# Substitutions in a minibinder against Dual specificity protein phosphatase 1

The target is Dual specificity protein phosphatase 1 from Arabidopsis thaliana.

Target sequence: MSSRDRGSPSSSSSSSSLPGIEKYNEKVKNQIQALVRVIKVARTYRDDNVPSLIEQGLYLGSVAAASNKNVLKSYNVTHILTVASSLRPAHPDDFVYKVVRVVDKEDTNLEMYFDECVDFIDEAKRQGGSVLVHCFVGKSRSVTIVVAYLMKKHGMTLAQALQHVKSKRPVASPNAGFIRQLQDLEKSMQVSDQFFSF

Starting binder sequence: SKRKKIEIKVANLKQLILDLEFHLLYLKEQIAMLKDDYEEVKNSDDEDMSEEYKKRRMYSIKQTIKEKKIEFKAALLYKKVVEKKLKKAEKLLQ

Here is the predicted structure of the unmutated complex.
């Protein structure tokens, strides 16, 4: 077997390239080395730091976008809707916050928050500002709220609203439970139409 | 140039700090999801889930939370080390 197949100087170099930890015991050093191996995955999430324009006055993004104060100010974002379990307002003196504390799981009841989230978005737009709706990754929880908004305010079907959001933010992918909750919303809107369509 | 090498080091240290900060946020989100999983098992009324099975699931979830908290503490520690290195490197550019 060639020495090329067994490993590389880069494995040894990776260990020696962590200066400043030499004073810690071997257990701590090993934990930090394991951490460094996974940290570049976190970079792909951090680099998603510009919010997606969904429509005039409405943006969708990640926690990284929510932290990007200068971009948000340049977009006339005045209100931030945070849909995440553990995130805190990054700029509480600069934006009006609403925080909905939920996890991204199929059994999470997000539909109970649809009306208050829609009202928050509407109020921001009435005041001449814009809203960033975000969660941690900007793929599921926040997307679900924006889809519900488009359905309730513009009369879009679920398919139309989700297609519109995906056209602006291709990574949008609500979990299956949230899709079911949006389907329930769509059915309730169809029942209302039947009552008024005599 | 020596100055240019120091500027590259500063940029790399700043990048690493941002990566660590984001990873810390990611770990908090993971821990919150695991805590929710723990409560779901604890409060389950599933007849197919024996009390012994529930205890094993809850123990496994708790161990995973513990591992994530250890990783969180290591990331905080390393961020502190990198911040110290950054301050030192920035002084060389004054």

All structures and binding outcomes described here are computational predictions rather than measurements.

## Asp37Glu + Ala74Leu + Tyr78Ser

With Asp37Glu + Ala74Leu + Tyr78Ser, predicted binding goes down relative to the parent sequence, meaning the best design so far, here the starting binder. The substitutions lengthen an acid on binder helix 1, and add a leucine and remove an aromatic ring on helix 2. Neither sequence is placed reliably on the target, so contacts cannot explain the decline.

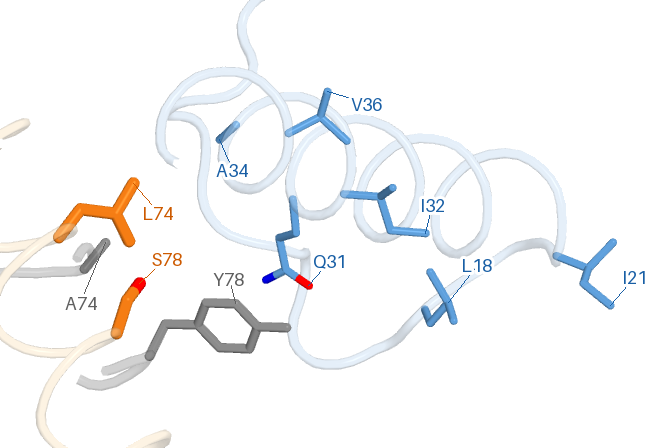
Tyr78Ser and Ala74Leu near target Gln31, Ile32 and Ala34, with old side chains gray, new ones orange and target residues blue. The close-ups each come from a single predicted structure, whose polar contacts are dashed; the text counts only contacts that most of the models share.

## Leu20His + Phe22Leu + Tyr78Leu

If the binder acquires Leu20His + Phe22Leu + Tyr78Leu, the complex is expected to be less stable. Position 20 becomes more polar and each helix loses an aromatic ring, but there is again no dependable binding geometry to interpret.

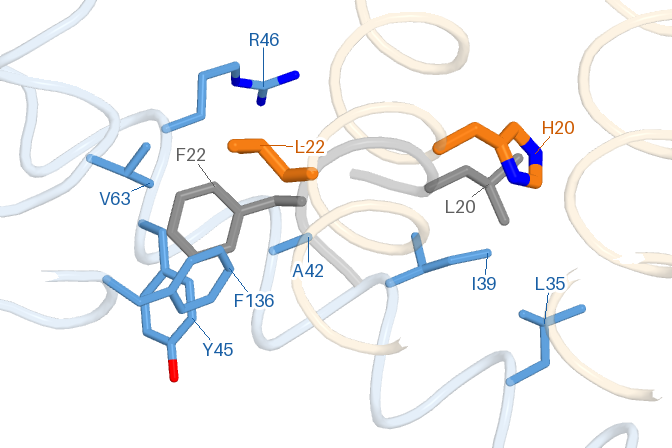
Phe22Leu and Leu20His with target Ile39, Tyr45 and Phe136.

## Phe22Trp

In silico, Phe22Trp should lower affinity for the target. With this larger ring on helix 1 the binder's placement remains uncertain, leaving the cause unclear.

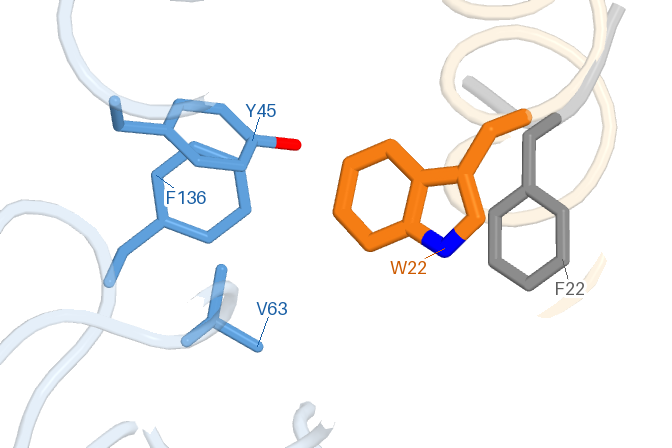
Phe22Trp with target Tyr45, Val63 and Phe136, the parent overlaid on the new pose.

## Leu20Val

With Leu20Val, predicted binding goes up, and this design becomes the parent sequence. The binder now adopts a well-defined position, with Val20 on helix 1 resting against target Ile39. The shorter hydrophobic side chain may let the helix settle where leucine does not fit.

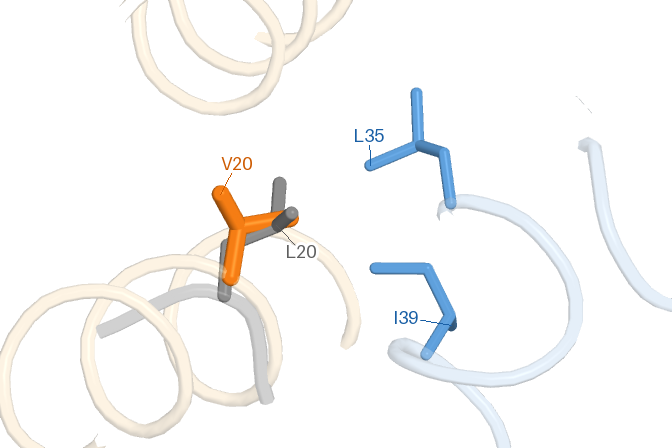
Leu20Val with target Leu35 and Ile39.

## Met33Glu

Assuming the binder acquires Met33Glu, the modelled complex is about as stable as before. Like methionine, the glutamate on helix 1 lies against target Val103. Binder Asp36 and Glu40 lose their salt bridges to target Lys105, while binder Ala74 and Tyr78 gain contact with target Gln31 and Leu18, respectively. These changes may offset each other, and the parent sequence is kept.

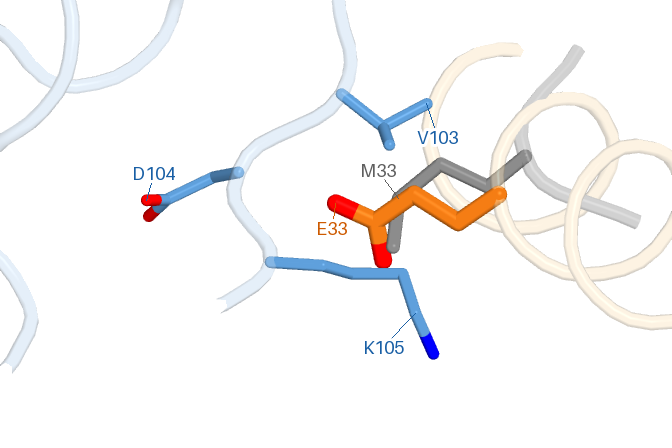
Met33Glu with target Val103, Asp104 and Lys105.

## Asn12Thr

Asn12Thr is computed to lower affinity. Asn12 has no persistent target contact in the parent sequence, yet its replacement leaves the binder's position uncertain. The contacts offer no explanation, although β-branched threonine may suit this part of helix 1 poorly.

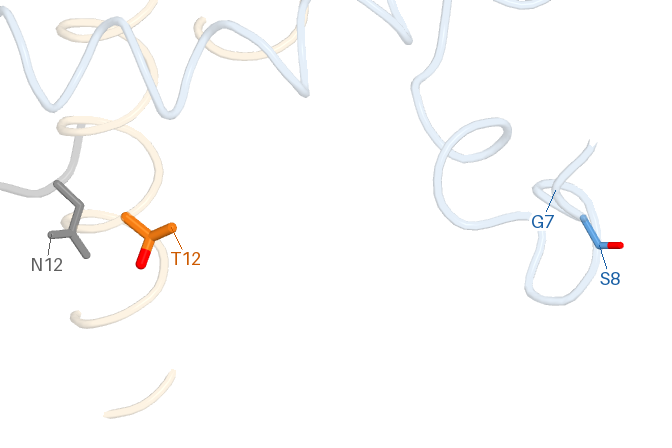
Asn12Thr with target Gly7 and Ser8.

## Glu29Trp

With Glu29Trp, predicted binding falls sharply. Glu29 on helix 1 hydrogen-bonds to target Ser85 and Ser86 and forms a salt bridge with target Arg141, whereas the tryptophan design has no reliable placement. A bulky, neutral ring probably cannot replace the carboxylate at this polar site.

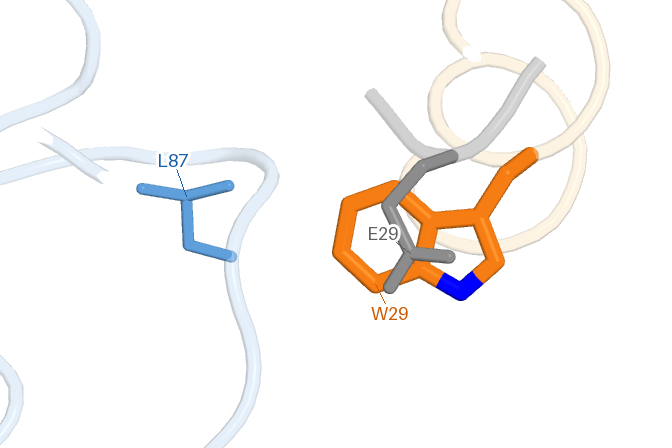
Glu29Trp with target Leu87, the parent overlaid on the new pose.

## His23Phe

If the binder takes on His23Phe, the complex is predicted to be less stable. His23 on helix 1 sits against target Val38, and with phenylalanine the defined binding geometry is lost. The larger rigid ring may fit poorly against the target helix.

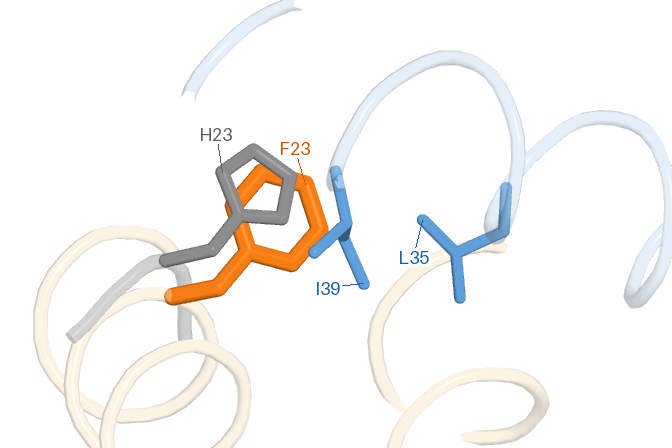
His23Phe with target Leu35 and Ile39, the parent overlaid on the new pose.

## Asp19Ser + Phe22Trp + His23Ile

In silico, Asp19Ser + Phe22Trp + His23Ile should raise affinity greatly, and all three join Val20 in the parent sequence. The binder shifts on the target. Position 19 trades salt bridges with target Arg43 and Arg46 for a hydrogen bond to the target Ala42 backbone and packing against Ala42 and Tyr45. Trp22 keeps phenylalanine's contacts with target Tyr45, Val63 and Ala64, leaves Arg46 and Phe136, and reaches Ser67. Ile23 extends histidine's contact with target Val38 to Val41, Ala42 and Tyr45.

Closer hydrophobic packing along helix 1 plausibly outweighs the lost salt bridges, which include those from binder Asp36 and Glu40 to target Lys105. No single substitution can be credited, and since Phe22Trp alone is unfavorable in the starting binder, its effect may depend on its neighbors.

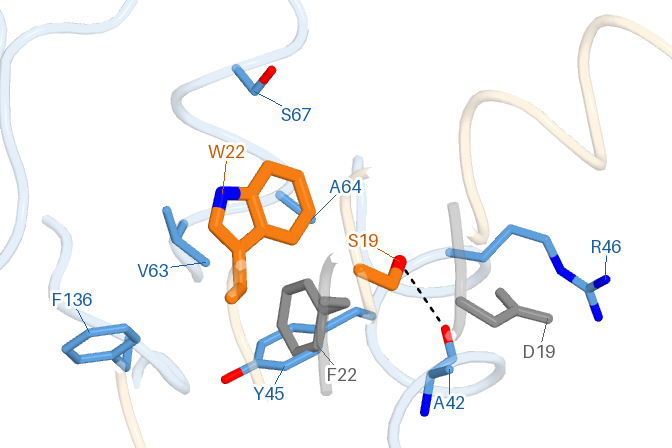
Phe22Trp and Asp19Ser with target Ala42, Tyr45, Val63 and Ser67.

## Leu25Ala

With Leu25Ala, predicted binding stays about level, and leucine is retained. Either side chain on helix 1 touches target Phe136, suggesting that bulk is dispensable here. The loss of the hydrogen bond from binder Ser19 to target Ala42 carries no evident cost.

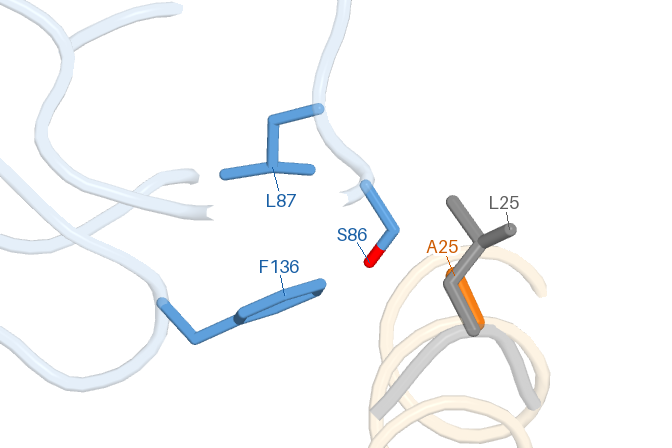
Leu25Ala with target Ser86, Leu87 and Phe136.

## Val10Ile + Tyr26Asp + Glu40Arg

Given Val10Ile + Tyr26Asp + Glu40Arg, the modelled complex is about as stable as before, so the parent sequence stands. On helix 1, position 10 has no lasting target contact with either residue. Asp26 keeps tyrosine's contact with target Phe136 but loses Val137. Arg40 turns a like-charge approach to target Asp107 into a salt bridge, but lies near target Lys105, perhaps exchanging one repulsion for another.

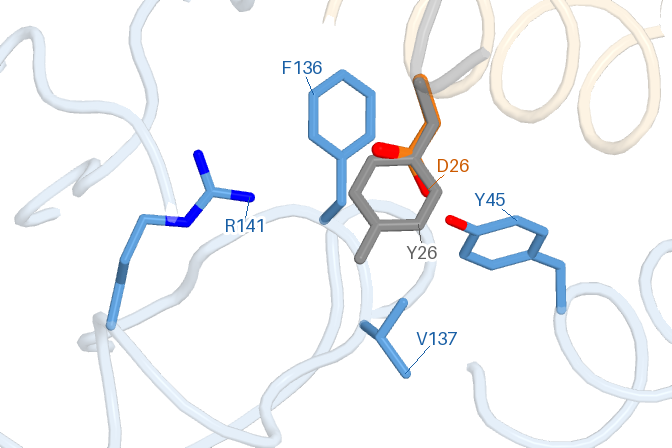
Tyr26Asp with target Phe136, Val137 and Arg141.

## Leu25Ala + Tyr26Asp + Met33Ala

By computation, Leu25Ala + Tyr26Asp + Met33Ala should leave affinity essentially unchanged, and the design is not adopted. Positions 25 and 26 still meet target Phe136, and Ala33 preserves methionine's contacts with target Val103 and Lys105. New hydrogen bonds to target Ser86, from binder Glu29 and the Ala25 backbone, may compensate for contacts lost at target Val137, Ala42 and Arg46.

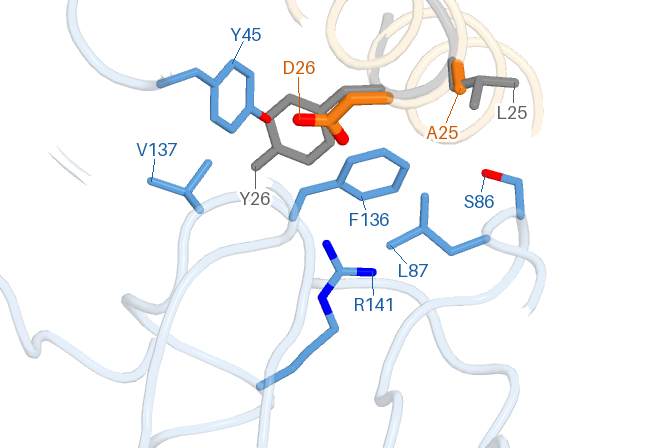
Tyr26Asp and Leu25Ala with target Ser86, Phe136 and Val137.

## Ser19Val + Trp22Ser + Asp37Gln

With Ser19Val + Trp22Ser + Asp37Gln, predicted binding drops steeply. Val19 still touches target Ala42 and Tyr45 but has no hydroxyl for the backbone hydrogen bond. Ser22 meets only target Phe136, vacating the surface that tryptophan covers, and neutral Gln37 loses aspartate's salt bridge to target Lys105. Binder Glu29 also parts from target Arg141. New hydrogen bonds from binder Gln15 apparently cannot make up for these losses, whose separate costs are unknown.

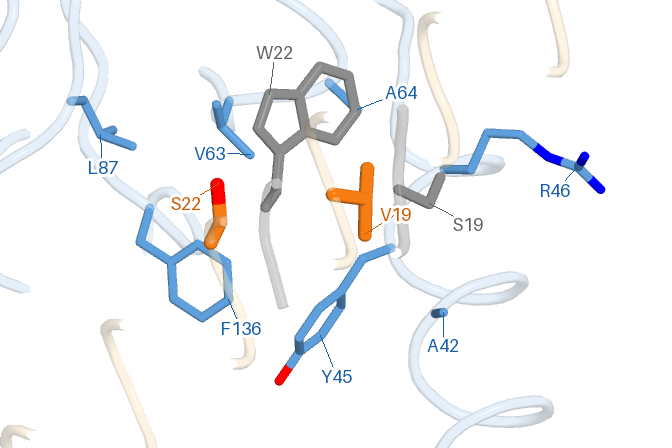
Ser19Val and Trp22Ser with target Ala42, Tyr45, Val63 and Phe136.

## Val20Ala

Once the binder acquires Val20Ala, the complex is expected to be slightly more stable, and this design becomes the parent sequence. Val20 only grazes target Ala42, and Ala20 makes no persistent target contact. Binder Tyr78 on helix 2 now reaches Ala42, possibly because the smaller residue leaves it room.

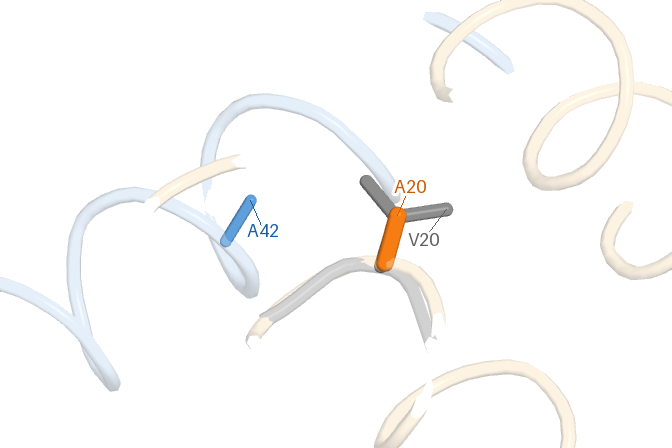
Val20Ala with target Ala42.

## Ile70Met

In silico, Ile70Met should not appreciably alter affinity, and isoleucine stays. Methionine on helix 2 extends the contact with target Gln31 to Asn30 and Ala34. The cost of ordering a flexible side chain may cancel the added packing.

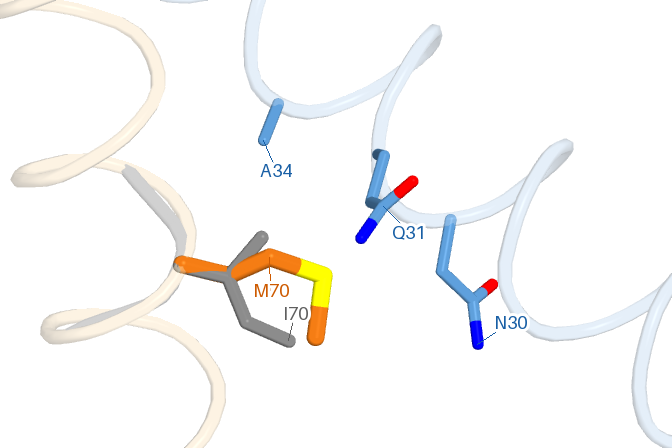
Ile70Met with target Asn30, Gln31 and Ala34.

## Leu25Ala + Tyr26Asp + Leu76Lys

With Leu25Ala + Tyr26Asp + Leu76Lys, predicted binding holds roughly steady, and the parent sequence is kept. The smaller residues again maintain contact with target Phe136, while position 26 loses target Val137 and binder Glu29 gains a hydrogen bond to target Ser86. Neither leucine nor lysine at position 76 on helix 2 steadily engages the target, which probably explains why a charge is tolerated there.

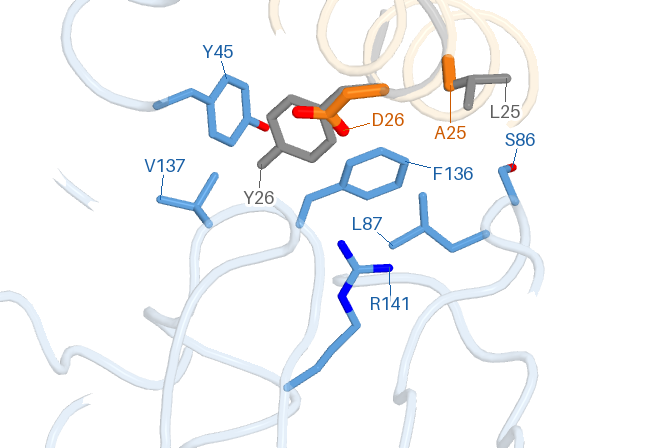
Tyr26Asp and Leu25Ala with target Ser86, Phe136 and Arg141.

## Glu71Asp + Ala74Phe + Tyr78Ile

Assuming helix 2 acquires Glu71Asp + Ala74Phe + Tyr78Ile, the modelled complex is less stable. Asp71 keeps the salt bridge to target Arg37 but no longer packs against it. Phe74 adds target Gln31 to alanine's contacts with Ala34 and Leu35, while Ile78 retains target Val38 but loses Ile39 and Ala42. Binder Leu16 also loses its contact with Ala42, and Ser19 its hydrogen bond. Added bulk at position 74 or shorter reach at 78 may disturb the seating of both helices.

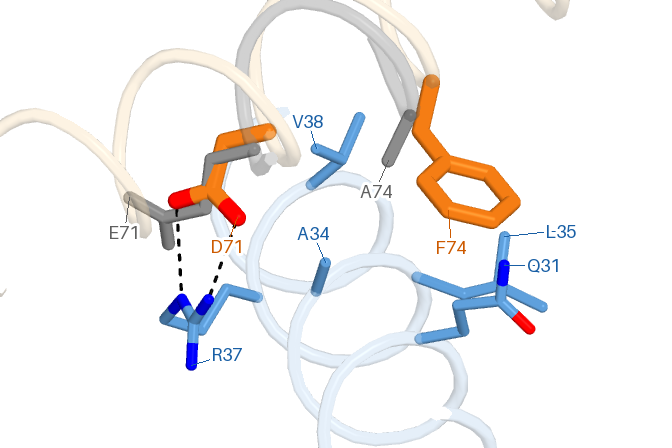
Ala74Phe and Glu71Asp with target Gln31, Ala34, Leu35 and Arg37.

## Asp19Ser + Leu20Ala + Phe22Trp + His23Ile

The best design overall carries Asp19Ser + Leu20Ala + Phe22Trp + His23Ile and is predicted to bind far better than the starting binder, through a confidently modelled interface.

Final binder sequence: SKRKKIEIKVANLKQLILSAEWILLYLKEQIAMLKDDYEEVKNSDDEDMSEEYKKRRMYSIKQTIKEKKIEFKAALLYKKVVEKKLKKAEKLLQ

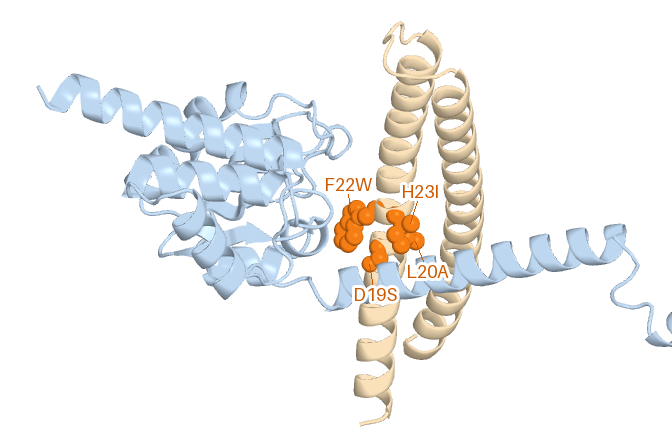
The final complex, with the target pale blue, the binder pale orange and side chains that differ from the start as orange spheres.

The predictions favor a binder whose first helix fits closely against the target surface from Val38 to Tyr45. The preferred combination is a small hydrogen-bond donor at position 19, a small residue at 20, a large aromatic at 22 and a branched aliphatic at 23. Further along, they favor an acid at 29 facing target Ser85 and Arg141. Binder Asp37 pairs with target Lys105, and helix 2 supplies acidic Glu71 for target Arg37, compact Ala74 and aromatic Tyr78, although none of these is tested alone.

Binder positions 25, 26 and 33 tolerate smaller side chains, and extra contact at 70 brings no predicted gain. The predictions argue against tryptophan at 29, phenylalanine at 23, threonine at 12 and leucine at 20. They also disfavor combinations that remove Trp22 together with the polar contacts of positions 19 and 37, or that enlarge position 74 while removing the ring at 78.